# Fitting a minibinder to an Aha1 domain

Let's start with a tryptophan. It sits on a helix of our target, an Aha1 domain protein from Microbacteriaceae, and offers a broad aromatic face in a site that also holds several acidic loop residues. Our binder is a helical miniprotein of 67 residues. Every structure and outcome here is a model's prediction, plausible but untested by experiment.

The target: MEHQMGTIARSGGQSTITHTRVIKTTPEDLWDAITNPERAARWLGALSVDLVKGGHYELVFDASDPDSRVEGIVLSCTPPRQLVATWSAPEESASRVSVTLSPCDDGTLLELVHAGLQPPASDTGHAAGWHIHLDQLMAGVERNQWQDLWGSFDQVHDAYVLRYTSLQDQ

The starting binder: MGMGSAEYIIRLARYAVAMDVYNDEGLEYIYRLARHKSKTASPEKRAELLELMDQLAALLEEQARRR

Co-folded model of the target and the binder:
């Protein structure tokens, strides 16, 4: 696993997942890749968004099953720097996702934070899922290689489980 | 494919059935995800989700008897 793993912090009965990536493009291009539904569909899913504070969004991961979706409210939107939104998914309590983009010497620093995950939601599963989504985003944005990388899910998920199940009190 | 897709949930459930790393609450969550998705998944994926649900339920029953 060559890409930097995300981290899971467990505190107060909640989990916070943080992924950090340097992506070789501009903040404006990366912002477009994340928020433009035509581009988001290539690495994340079918996005419908009113991209303003208080706007509603829906994200469908499987076009053949539009009832299986994540939805929420945009809490903050500061293009091309930051998007913060609630995250309401099936069978779990509402949580929150933020994406922050900062220019740096090697491109754009992306920080994705998924906070407020509560048991019984799988924090290792969410960490692995975001890991793969971000690998797809990087490959697409940097090399125009929009690929399905989910064949590696079991390996990626196992890495998070091994790291955080055996160390969960640390 | 993505973090709400039938394939994601199938992979998560297969892992949970094969690996002894989830407690009762985690197994119940994965069971509910599989049940939710089985209602709308394609026939092939629905069949696999239903089989995984049976396996998850059996694990939950076994864990309850051990307590």
């Amino acid at each position: 696993m060559e890409h930097q793993m995300g981290t899971i912090a467990r505190s107060g009965g909640q989990s916070t997942i943080t992924h950090t990536r340097v992506i070789k493009t501009t903040p404006e291009d990366l912002w477009d890749a994340i928020t433009n539904p035509e581009r988001a569909a290539r690495w994340l899913g079918a996005l419908s968004v009113d991209l303003v504070k208080g706007g509603h969004y829906e994200l469908v991961f499987d076009a053949s099953d539009p009832d299986s979706r994540v939805e929420g409210i945009v809490l903050s939107c500061t293009p091309p720097r930051q998007l913060v939104a609630t995250w309401s998914a099936p069978e779990e309590s509402a949580s929150r996702v933020s994406v922050t983009l900062s220019p740096c010497d090697d491109g754009t620093l992306l920080e994705l934070v998924h906070a407020g995950l509560q048991p019984p939601a799988s924090d290792t599963g969410h960490a692995a899922g975001w890991h793969i989504h971000l690998d797809q985003l990087m490959a697409g944005v940097e090399r125009n290689q929009w690929q399905d990388l989910w064949g590696s899910f079991d390996q990626v998920h196992d890495a998070y489980v091994l790291r955080y199940t055996s160390l969960q009190d640390q | 494919m993505g973090m709400g897709s039938a394939e994601y949930i199938i992979r998560l459930a297969r892992y949970a059935v094969a690996m002894d790393v989830y407690n009762d609450e985690g197994l119940e969550y994965i069971y509910r995800l599989a049940r939710h998705k089985s209602k709308t998944a394609s026939p092939e994926k629905r069949a696999e989700l239903l089989e995984l649900m049976d396996q998850l339920a059996a694990l939950l029953e076994e864990q309850a008897r051990r307590r």

That tryptophan is target W150, and binder M1 and Y8 lie against it. The binder's N-terminal loop reaches target F61 and H133, its first helix runs along target F153 and H157, and its second helix faces the loops bearing target D65 and E91. We compare each variant with the current lead, the best design so far.

## The two helices and their flanking loops

We begin with L12->F in the binder's first helix and Q63->N in its third, a pair computed to be favorable. L12 only grazes target S122, F153 and H157, whereas the larger phenylalanine rests against H157. Neither side chain at binder position 63 holds a steady contact. Better filling at position 12 is a possible explanation, though the two mutations are not separated. Both carry forward into the current lead.

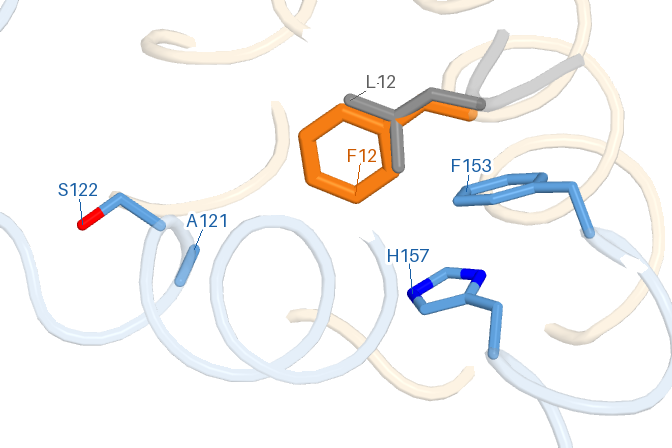
L12->F near target S122, F153 and H157, with the old side chain gray, the new one orange and target residues blue. Dashes in these pictures mark polar contacts in a single prediction; only those that persist from model to model count as bonds in the text.

In the second helix, E25->S with L33->M is computed to be strongly unfavorable. Binder E25 lies against target P119, while the short serine only brushes P120. L33 packs against target E91, but methionine finds no steady partner, and binder Y29 loses E91 too. The helix appears to loosen its hold on this surface.

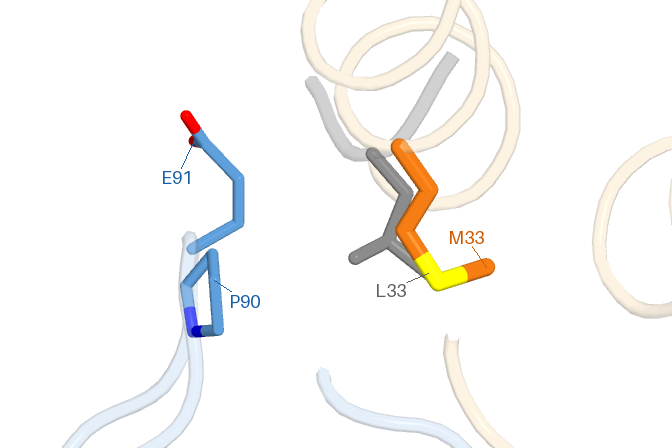
L33->M beside target P90 and E91.

Next come S5->N in the N-terminal loop and Y22->E between the first two helices. The computed effect is very unfavorable, and the model cannot place the binder with confidence. In the lead, S5 touches target D62, while Y22 packs against target A121 and hydrogen-bonds to T124 and H157. Trading that ring for a charge may be costly, but we have no reliable new contacts to check.

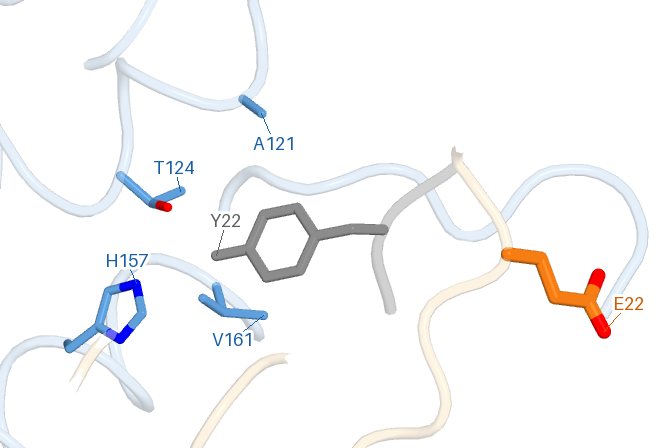
Y22->E laid onto the earlier pose, near target A121, T124 and H157.

S5->Y with E25->F is also computed to be highly unfavorable, with no dependable placement. Large rings replace the binder side chains that meet target D62 and P119. Crowding is conceivable at either spot.

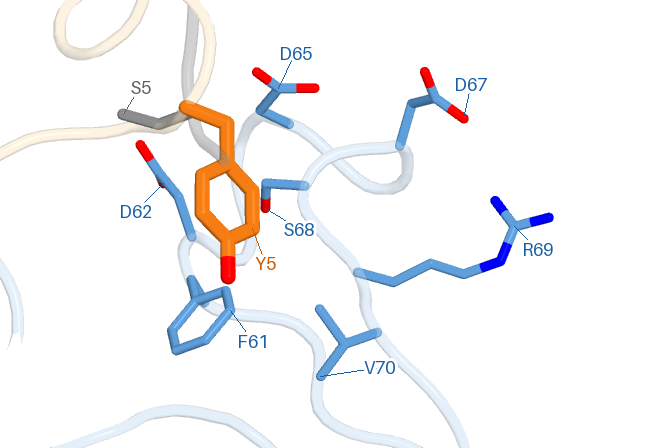
S5->Y laid onto the earlier pose, near target F61, D62 and D65.

Back in the first helix, R11->A with F12->L is computed to be unfavorable. Binder R11 packs against target F153 and hydrogen-bonds to the backbone of W150. Alanine keeps the packing but has no side-chain donor for that bond. Leucine, meanwhile, only skims target H157 and its neighbors. Either loss could contribute.

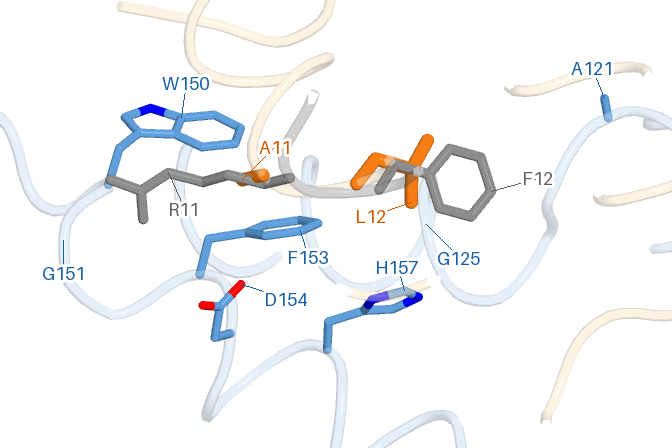
R11->A and F12->L near target W150, F153 and H157.

For A6->G with E25->S, the computed result is sharply unfavorable and the binder's position becomes uncertain. A6 uses its backbone to hydrogen-bond to target D65, and E25 covers target P119. Glycine could make the same bond, but its flexibility may fray the start of the first helix, while serine has less reach than glutamate.

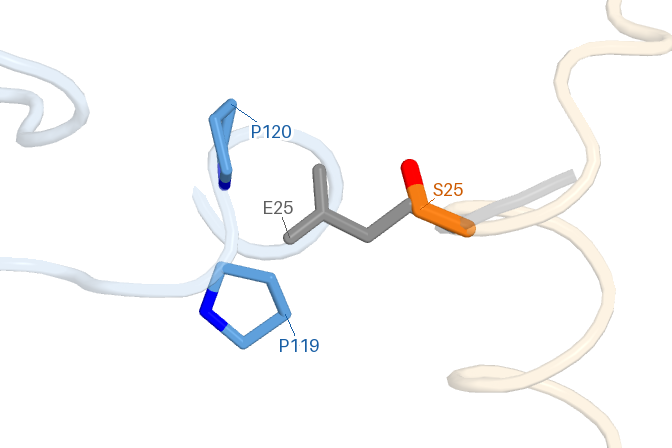
E25->S laid onto the earlier pose, near target P119 and P120.

R11->Q with K37->L is computed to be strongly unfavorable, again without a trustworthy pose. Two positive charges go at once: R11 beside target W150 and F153, and K37, which forms salt bridges from the second helix to target D65 and D67. Leucine has nothing comparable to offer those carboxylates.

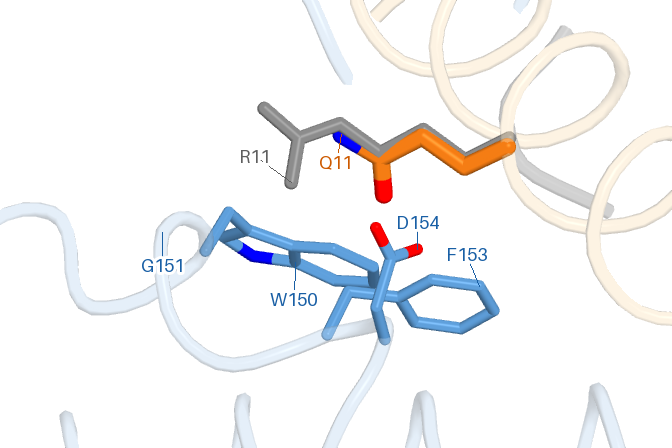
R11->Q laid onto the earlier pose, near target W150, F153 and D154.

What about R11->F with R32->K? The pair is computed to be very unfavorable, and the model settles on no reliable arrangement. Phenylalanine cannot supply R11's hydrogen bond to the target backbone. Binder R32 engages target E91 through packing, a salt bridge and a bond to its backbone. Lysine keeps the charge, but may not reproduce that geometry.

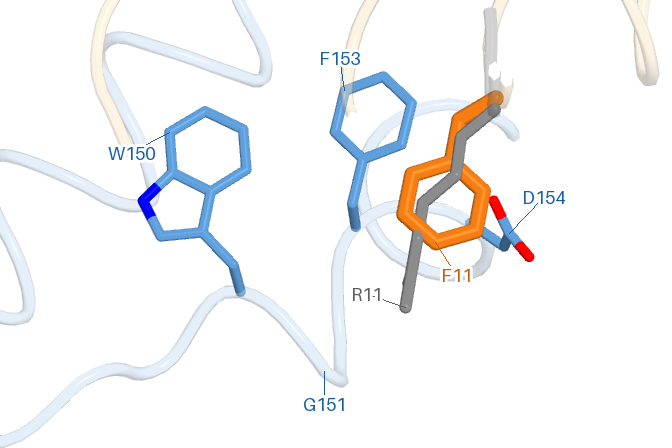
R11->F laid onto the earlier pose, near target W150, F153 and D154.

## The N-terminal loop and the acidic rim

Now a single mutation, G4->L, which is computed to be favorable. The binder's glycine hardly touches target D65, D67 and S68. Leucine packs against target F61 and S68, plausibly covering nonpolar surface that glycine leaves open. Elsewhere, binder M1 gains target F153 and R11 gains a salt bridge to target D154, although Y8 loses its bond to the backbone of target G125. Here we can credit one mutation, and L4 joins the current lead.

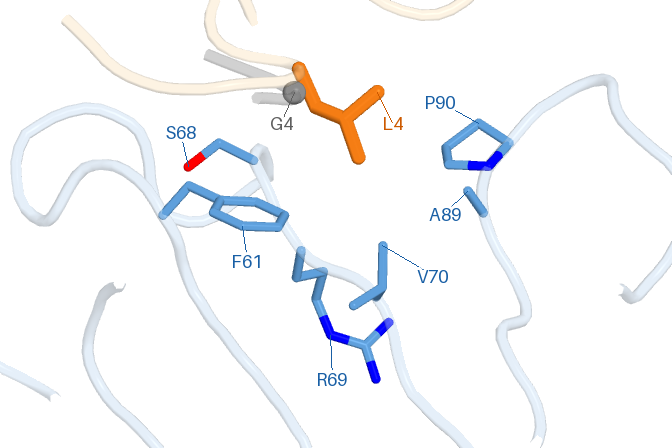
G4->L near target F61, S68 and P90.

A6->L with K37->S is computed to be heavily unfavorable. Binder A6's backbone bond to target D65 disappears, leaving leucine only glancing contacts. K37's salt bridges to target D65 and D67 also go, since serine is short and uncharged. Both mutations weaken contact with the same acidic loop, which likely explains the cost.

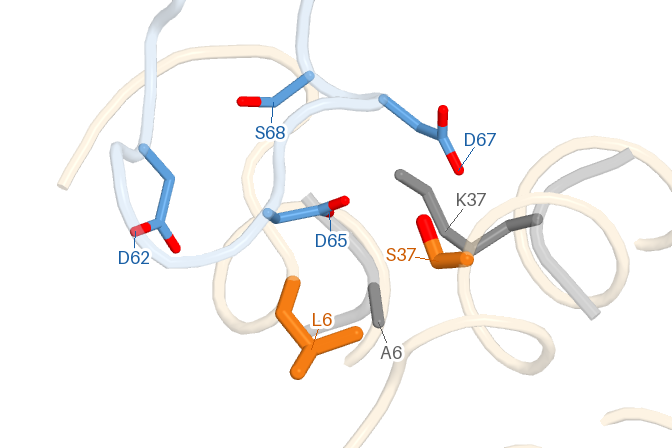
K37->S and A6->L beside target D62, D65, D67 and S68.

Y22->W with E25->D is computed to be roughly neutral. Binder Y22 gives up target A121 and its hydrogen bond to T124, but the tryptophan settles against H157. The shorter aspartate leaves target P119 and just brushes P120. The new ring contact may offset those losses. We keep the current lead.

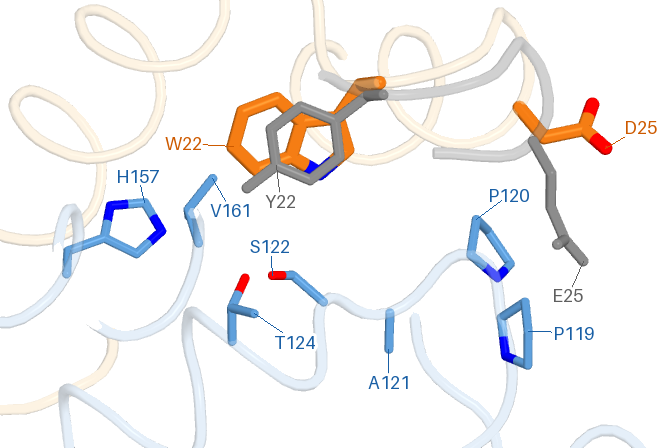
Y22->W and E25->D near target P119, P120, A121, T124 and H157.

The computed effect of L4->Q with H36->Q is unfavorable. Glutamine at binder position 4 still reaches target F61 and S68, though a polar amide is probably a poorer partner for the phenyl ring. In the second helix, Q36 keeps H36's packing against target P90 but loses its hydrogen bond to D67.

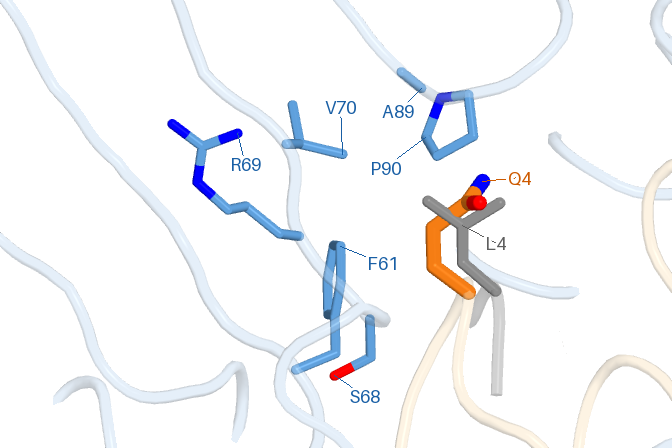
L4->Q near target F61, S68 and P90.

## Along the helical faces

Y15->H with R32->Q is computed to be severely unfavorable. Binder Y15 lies across target H157, D158 and V161 and hydrogen-bonds to D158, while R32 pairs with target E91. Neither replacement makes a steady contact. A smaller ring and a lost charge seem to release anchors on both helices together.

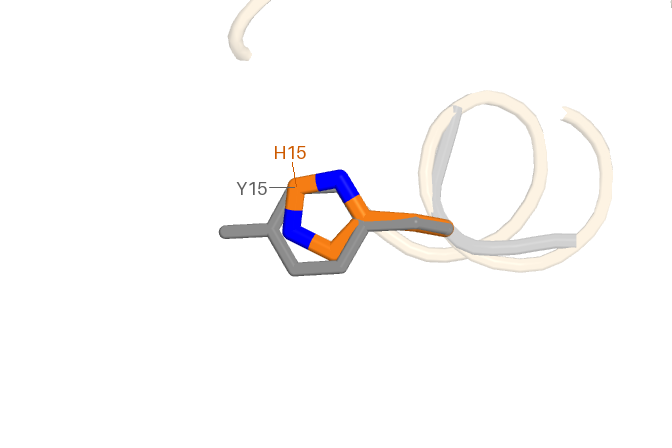
Y15->H with the earlier binder laid onto the new pose, where no target residue is near enough to draw.

On its own, L33->T is computed to make little difference. The binder's leucine packs against target E91, and the smaller threonine scarcely reaches it. Binder Y8 and K37 regain bonds to the target backbone, while Y29 loses target A121. This leucine contact looks dispensable, but the lead stays as it is.

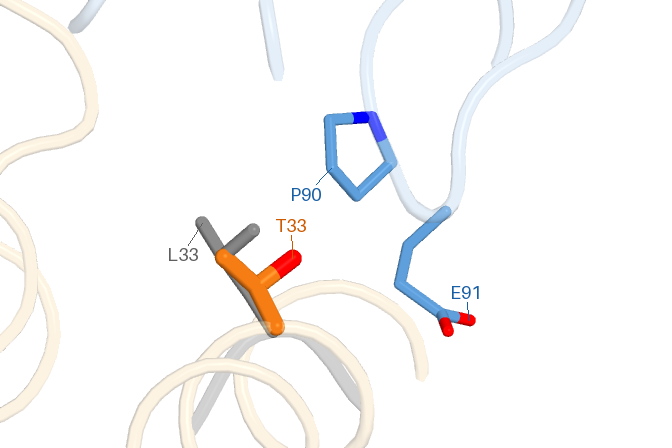
L33->T beside target P90 and E91.

M3->S with L33->F is computed to be strongly unfavorable, leaving the binding pose in doubt. Binder M3 nestles among target F61, H126, G129, H133 and W150, a largely aromatic pocket that suits a long, flexible, nonpolar side chain. Serine would leave much of it empty. That is a natural suspect, although phenylalanine beside target E91 may also interfere.

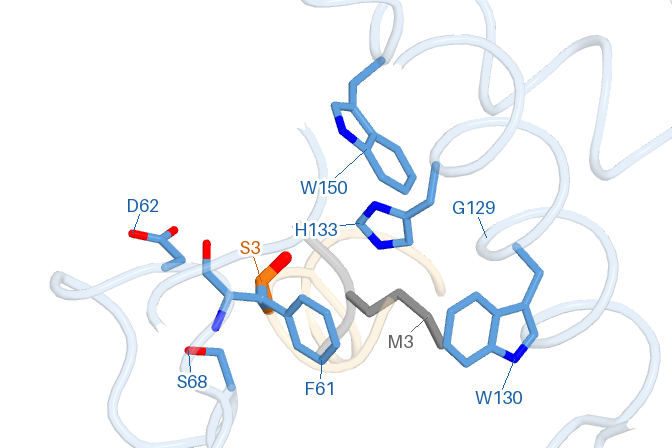
M3->S near target F61, G129, W130, H133 and W150.

With F12->E and T40->M, the computed outcome is unfavorable. Binder position 12 exchanges packing against target H157 for a hydrogen bond to S122. In the second helix, T40 loses its hydrogen bond to target D67, and methionine, lacking a hydroxyl, hardly touches that residue. The new bond apparently does not repay the losses.

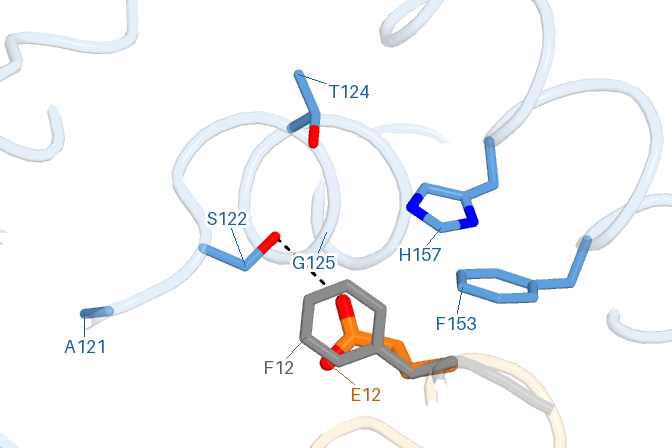
F12->E near target S122, F153 and H157.

## The connecting loop and the N-terminal side

N23->H is computed to be essentially neutral. In the loop between the binder's first two helices, asparagine has no steady partner, and histidine only grazes target D169. This position seems to lie outside the working interface, and we leave it unchanged.

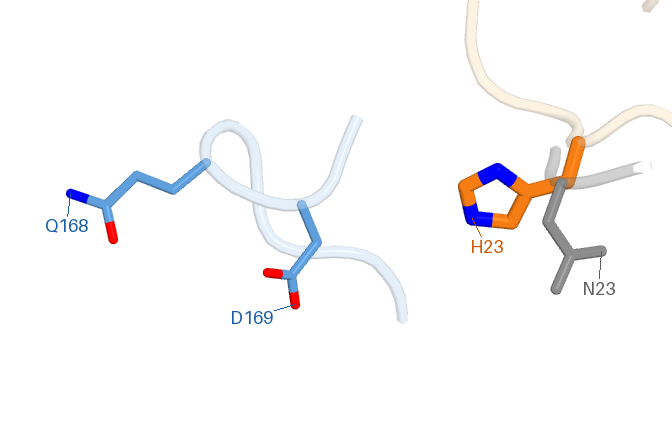
N23->H near target Q168 and D169.

Close by, V21->H with E25->M is computed to be unfavorable. Binder V21 packs against target V161 and T165, while histidine keeps only V161. Methionine shifts from E25's partner, target P119, to P120 and Q168. A compact nonpolar residue may suit position 21 better, but the contacts do not clearly account for the result.

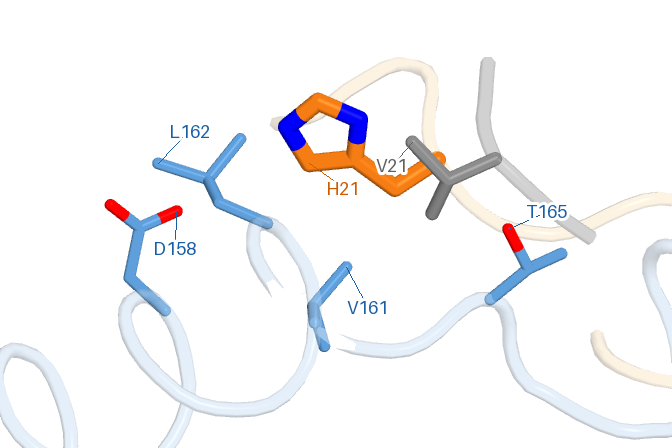
V21->H near target V161 and T165.

S5->T with F12->L is computed to be favorable. Threonine keeps binder S5's contacts with target D62 and D65, and its branched side chain may steady the loop. Leucine now packs against both target F153 and H157, where phenylalanine meets only H157. Binder L4 also gains target P90, and Y8 recovers its bond to G125. Leucine's looser fit in earlier designs suggests that position 12 depends on its surroundings. We cannot divide the credit, and both mutations carry forward.

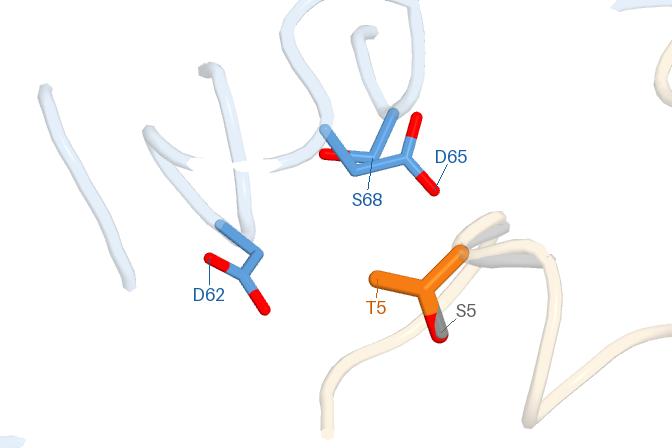
S5->T beside target D62, D65 and S68.

## What this surface asks of a binder

That last variant is the best overall. It is computed to be far more favorable than the start, with a confidently modelled interface. Because position 12 returns to leucine, the net mutations are G4->L, S5->T and Q63->N.

The final binder: MGMLTAEYIIRLARYAVAMDVYNDEGLEYIYRLARHKSKTASPEKRAELLELMDQLAALLEENARRR

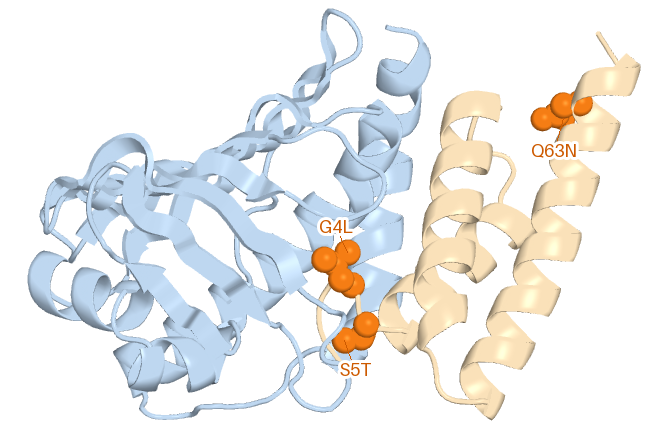
The final complex, with the target pale blue, the binder pale orange and side chains that differ from the start shown as orange spheres.

The predictions favor nonpolar side chains at the binder's N-terminus: M3 in the pocket formed by target F61, H133 and W150, and L4 against target F61 and P90. L4 is the only gain traced to a single mutation. Small residues follow, with serine or threonine at position 5 and A6 bonding through its backbone to target D65.

Along the target's helical face, they favor binder Y8 against target W150 and F153, leucine or phenylalanine at position 12, and Y15 across target H157 to V161. A compact V21 and an aromatic residue at position 22 complete that side. The target's acidic residues call for positive charges and hydrogen-bond donors: binder R11 for D154, R32 for E91, and K37, H36 and T40 for the loop carrying D65 and D67. Binder Y29, never varied, spans target E91 and P119 to S122.

Binder position 23 tolerates histidine, and position 33 tolerates threonine. Although the evidence comes from paired mutations, the predictions argue against removing those positive charges, shrinking M3 or Y15, making L4 polar, or placing glutamate at binder positions 12 and 22.